The target is a J domain-containing protein: MNYYDILGVDENADSESIKKAYKKLAKKHHPDLNPENVKSSEEHFKKINEAYHVLIDDKEREKYDQFGSEYIPRKAPQWQATNVWTGTWDYIR

Starting binder: SNLEEDKRLVMRLERMVRTLERMKRFVKRNFPQEDPRTQRIIRMIKRMLYILKSRITDIKLAYV

All structures and binding outcomes here come from computed models of the complex, not from measurements.

Problem: With the starting binder as the template, is the mutant Y50→M, S54→R, K60→D, V64→W a gain, a loss or neutral for binding?

Solution: A large predicted loss. In the template, Y50 rests on target L33, S54 hydrogen-bonds to target K27, K60 lies against target W89, and V64 meets target Y22, K23 and Y52. The mutant cannot be placed reliably, and no single change can be blamed.

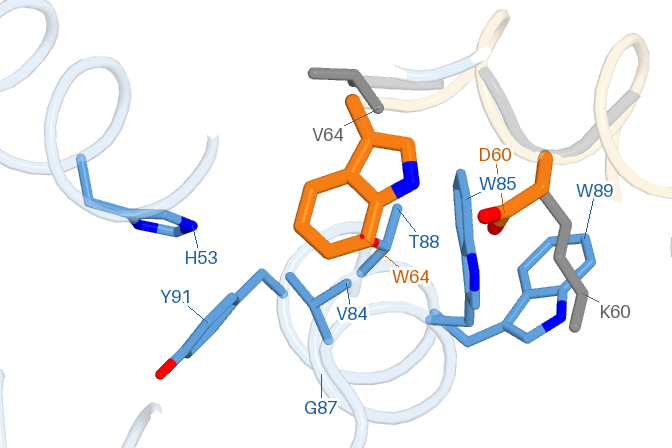
V64→W and K60→D overlaid on the template's pose near target W85 and W89, with old side chains gray, new ones orange and target residues blue. The close-ups each come from a single predicted structure, whose polar contacts are dashed; a bond that most other predictions lack is treated as absent in the text.

Problem: Suppose Y50→R, L61→H and A62→S are introduced. What happens to binding?

Solution: It probably weakens greatly. The template's L61, in the second helix, packs against target K23 and K27 and forms a backbone hydrogen bond to K23. Histidine may suit those lysines' hydrocarbon stems poorly, but three changes and an uncertain pose leave the cause open.

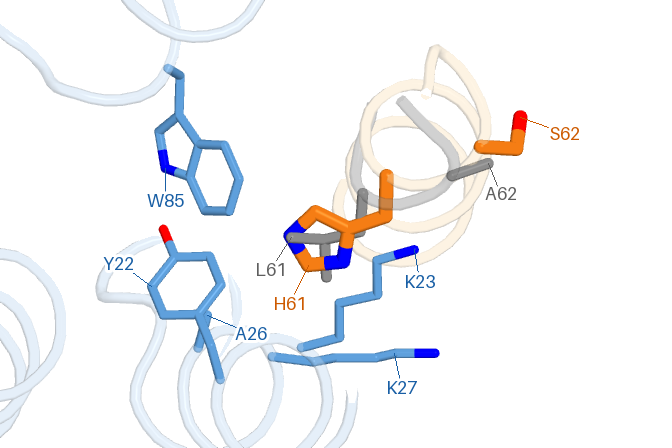
L61→H and A62→S overlaid on the template's pose near target K23 and K27.

Problem: Rate K7→Y, D58→T and A62→Q together: helps, hurts or neutral?

Solution: Hurts, by prediction. Y7 gives the first helix new contacts with target W89 and I92. However, T58 trades a salt bridge with target K27 for a hydrogen bond, and binder S54 loses its own bond to that lysine. These losses may outweigh the added packing.

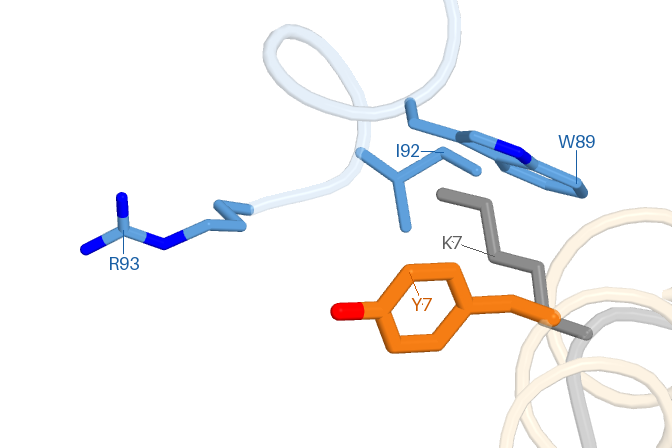
K7→Y with target W89, I92 and R93.

Problem: Is the K53→Y mutant worse at binding than the template?

Solution: Yes, it is predicted to be worse. Tyrosine keeps the contact with target D32 and adds target L33. It also removes a positive charge beside an aspartate, which may be the greater cost.

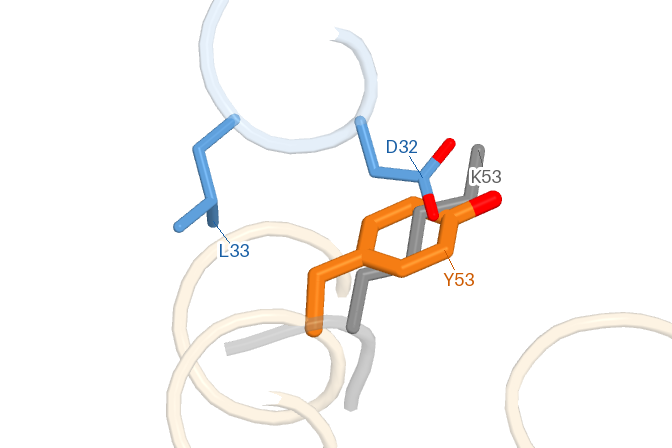
K53→Y with target D32 and L33.

Problem: Is L61→Q harmful or helpful?

Solution: Very harmful, according to the model, which finds no dependable pose. This lone change puts a polar amide where leucine lies against target K23 and K27, suggesting that the site needs nonpolar packing despite the lysines' charged tips.

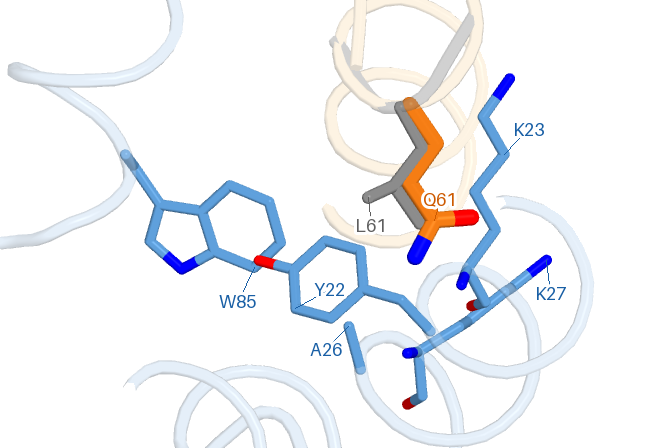
L61→Q overlaid on the template's pose near target K23, A26 and K27.

Problem: Where does the mutant Y50→F, K53→A, D58→E, L61→E land relative to the template?

Solution: Far below it in predicted binding, with no trustworthy placement. It gives up both the lysine beside target D32 and the leucine against target K23 and K27. Either could contribute, given the single changes already seen.

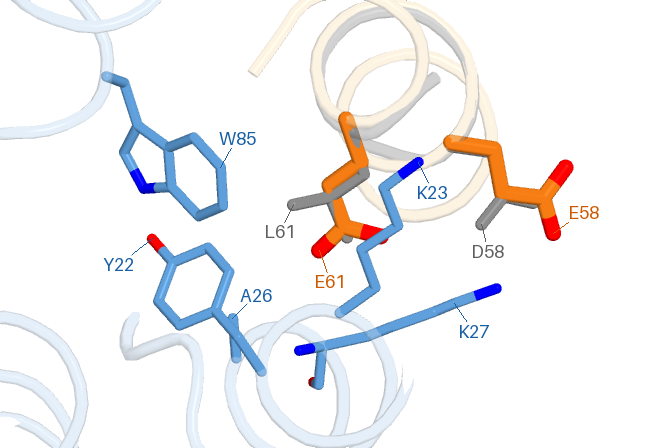
L61→E and D58→E overlaid on the template's pose near target K23 and K27.

Problem: Would you label V10→A, Y50→W, K53→L, Y63→K a gain, a loss or neutral?

Solution: A large computed loss. The template's V10, Y50 and K53 touch target W89, L33 and D32 respectively, while its Y63 only grazes W89. The mutant's pose is too uncertain for contacts to explain the loss.

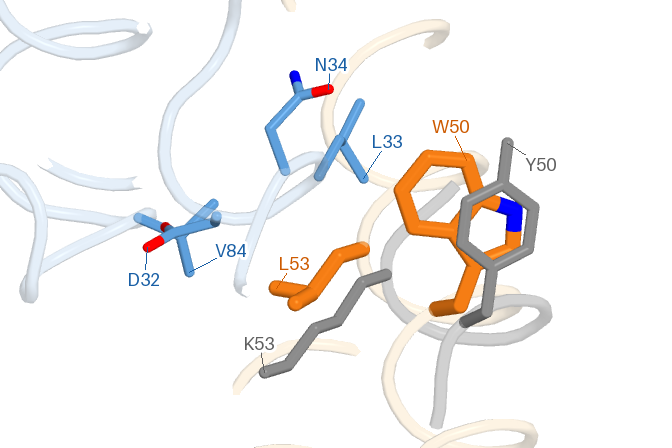
K53→L and Y50→W with target D32, L33 and N34.

Problem: Suppose L61→I is introduced alone. What happens to binding?

Solution: It is expected to weaken. Isoleucine still touches target K23 and reaches W85, but loses the backbone hydrogen bond to K23 and the packing against K27. New contacts from binder Y63 and V64 to target tryptophans do not compensate. Shape seems to matter here, since isoleucine is also nonpolar but branches closer to the backbone.

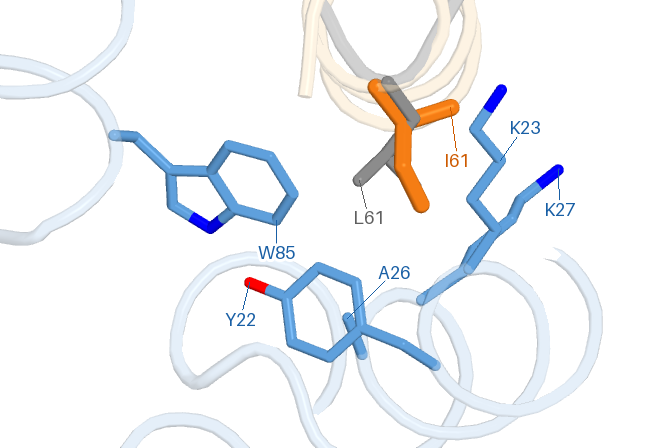
L61→I with target K23, K27 and W85.

Problem: Rate K60→V: helps, hurts or neutral?

Solution: Neutral, as modelled. Valine keeps target W89 and adds T88, while binder I56 gains target W85. The lysine's charge appears dispensable here, but the extra contacts bring no clear benefit. The starting binder remains the template.

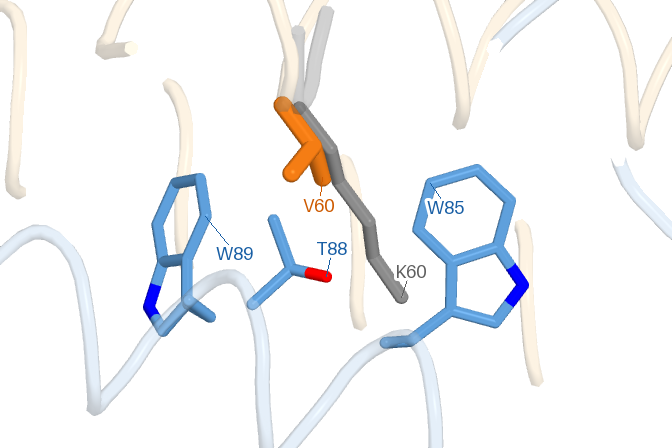
K60→V with target W85, T88 and W89.

Problem: Does the V64→G mutant bind worse than the template?

Solution: Yes, far worse in the prediction, with no convincing pose. Glycine removes the terminal side chain that nestles against target Y22, K23 and Y52, and adds flexibility. Valine may anchor this end of the binder.

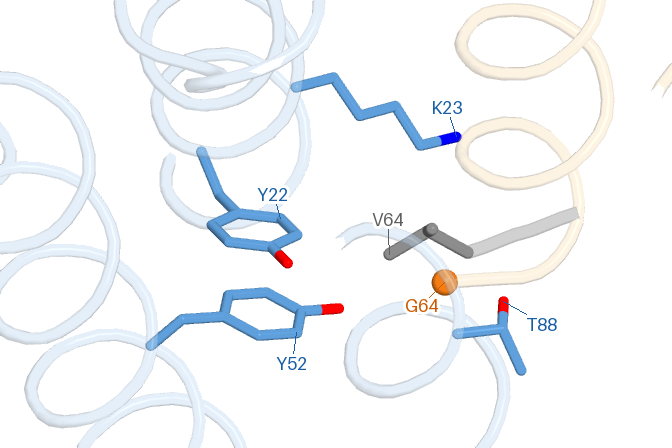
V64→G with target Y22, K23 and Y52.

Problem: Are Y50→F, K60→I and L61→T together harmful or helpful?

Solution: Very harmful, apparently, and the model cannot settle on a placement. Small, polar threonine is a plausible culprit, replacing the leucine against target K23 and K27, but its effect is not isolated.

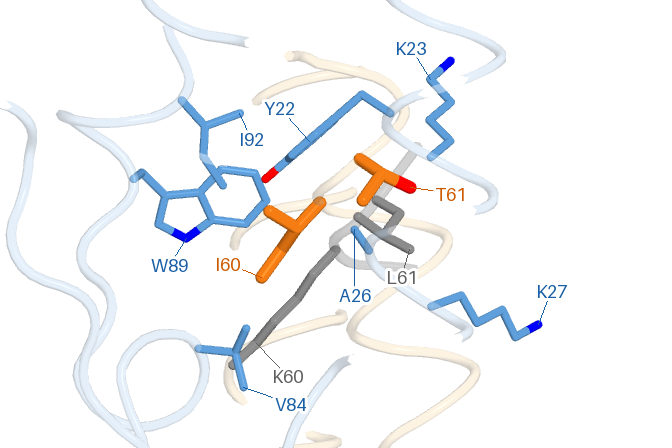
L61→T and K60→I with target K23, K27 and W89.

Problem: Where does the mutant M11→F, K60→R, Y63→R land relative to the template?

Solution: Above it in predicted binding. Position 60 moves from target W89 to V84 and W85, and binder R63 also meets W85. Binder V64 gains a backbone hydrogen bond to target K23, while binder V10 leaves W89. Arginine's flat end can lie well against tryptophan, which may help, although F11, with no lasting target contact, could act indirectly. This mutant becomes the template.

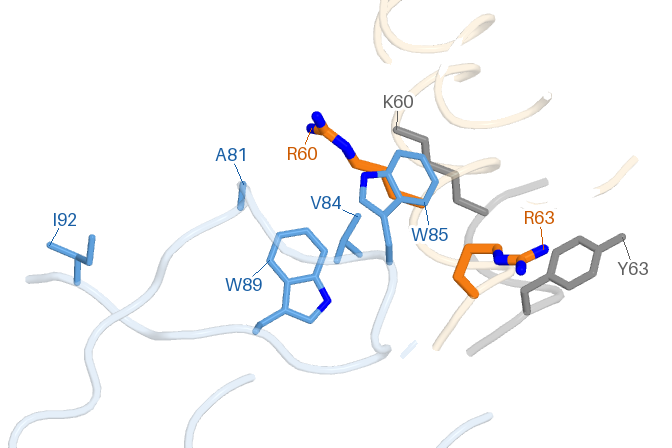
K60→R and Y63→R with target V84, W85 and W89.

Problem: Is T57→I a gain, a loss or neutral for binding?

Solution: A predicted gain. In the second helix, isoleucine keeps threonine's contacts with target K27 and L33 and adds H30. Exchanging a hydroxyl for a larger hydrocarbon group probably fills this patch better. I57 joins the template.

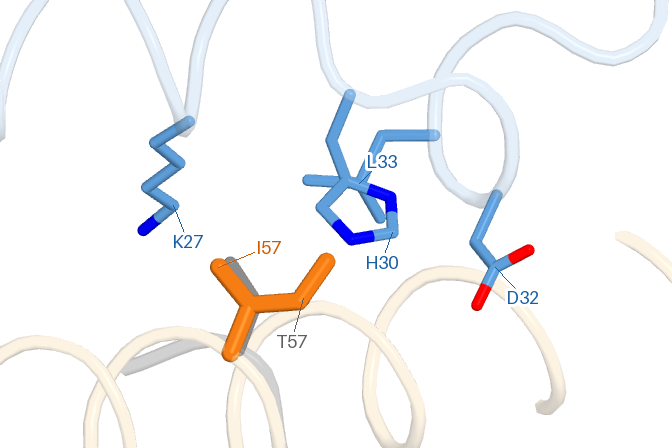
T57→I with target K27, H30 and L33.

Problem: Suppose V10→I, K28→R, R60→K and R63→Y are introduced. What happens to binding?

Solution: It is predicted to improve. Position 10 shifts from target W85, its partner in the current template, to W89. The restored K60 keeps target V84 and W85 and adds W89, plausibly through its long hydrocarbon stem. Y63 only brushes target V84, replacing an arginine that by now lacks steady contact, and position 28 has none before or after.

Binder V64 gains a backbone hydrogen bond to target K19 but leaves Y52, and binder L61 leaves target K27. The credit cannot be divided, and all four changes enter the template.

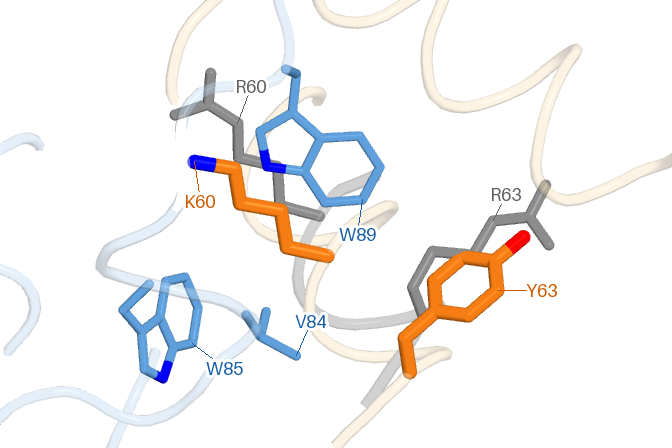
R60→K and R63→Y with target V84, W85 and W89.

Problem: Rate E4→D, I10→V, I57→V and L61→I together: helps, hurts or neutral?

Solution: Hurts badly, by prediction. Positions 57 and 61 both lose target W85, and binder K60 loses target V84. I61 reaches target K27 but again lacks the backbone hydrogen bond to K23. V10 retains target W89 and D4 makes no steady contact, so suspicion falls mainly on the second helix.

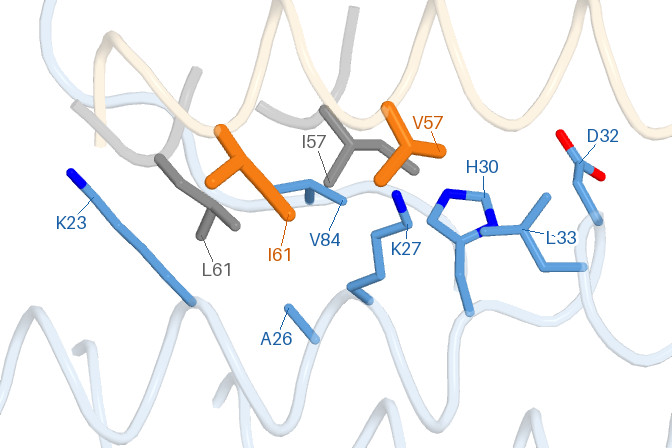
I57→V and L61→I with target K23, K27, H30 and L33.

Problem: Is the mutant D35→S, K53→R, I57→V, K60→Q worse at binding than the template?

Solution: Yes, it is computed to be worse. R53 still meets target D32, and the binder's loop residue 35 stays off the interface. The shorter V57 loses target W85, while Q60 loses both target tryptophans and scarcely reaches V84. Binder L3, K7 and L61 also lose their tryptophan contacts. Reduced packing there is a plausible cause, and the template stands.

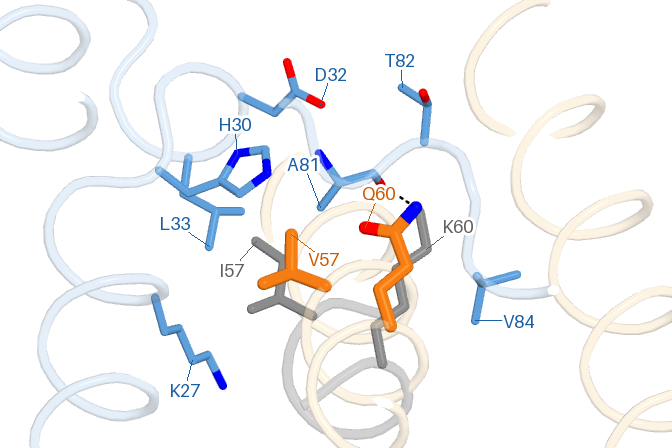
I57→V and K60→Q with target H30, L33 and V84.

The best design carries V10→I, M11→F, K28→R and T57→I, and is predicted to bind far better than the start: SNLEEDKRLIFRLERMVRTLERMKRFVRRNFPQEDPRTQRIIRMIKRMLYILKSRIIDIKLAYV

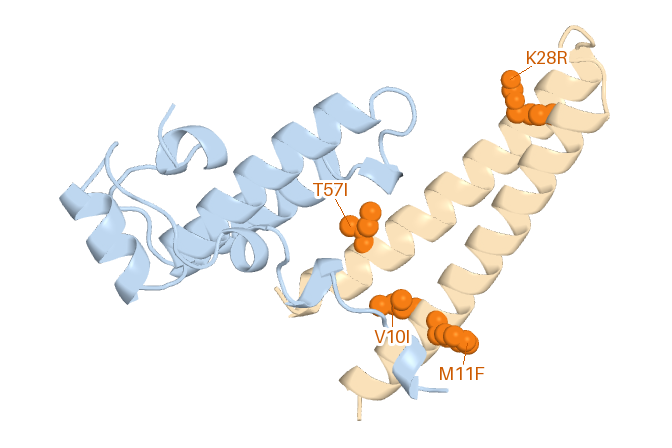
The final complex, with the target pale blue, the binder pale orange and side chains that differ from the start as orange spheres.

The predictions favor a binder whose second helix lays nonpolar side chains along target K23, K27, H30 and L33. They prefer leucine at 61 and isoleucine at 57, followed by valine at 64 against target Y22 and K23. Polar partners accompany this packing: binder S54 and D58 for target K27, and a positive side chain at 53 for target D32. Binder Y50 covers target L33, though positions 50, 54 and 58 are never changed alone.

Target W85 and W89 appear to want hydrocarbon surface, supplied by binder L3, K7, I10, I57, K60 and L61. Position 60 has some latitude, with valine tolerated in the starting binder and arginine present in an improved one.

The predictions argue against replacing binder L61, even with isoleucine, stripping V64 to glycine, or trading K53 for tyrosine. Less directly, they discourage shortening I57 or giving up the D58 salt bridge for extra contacts elsewhere.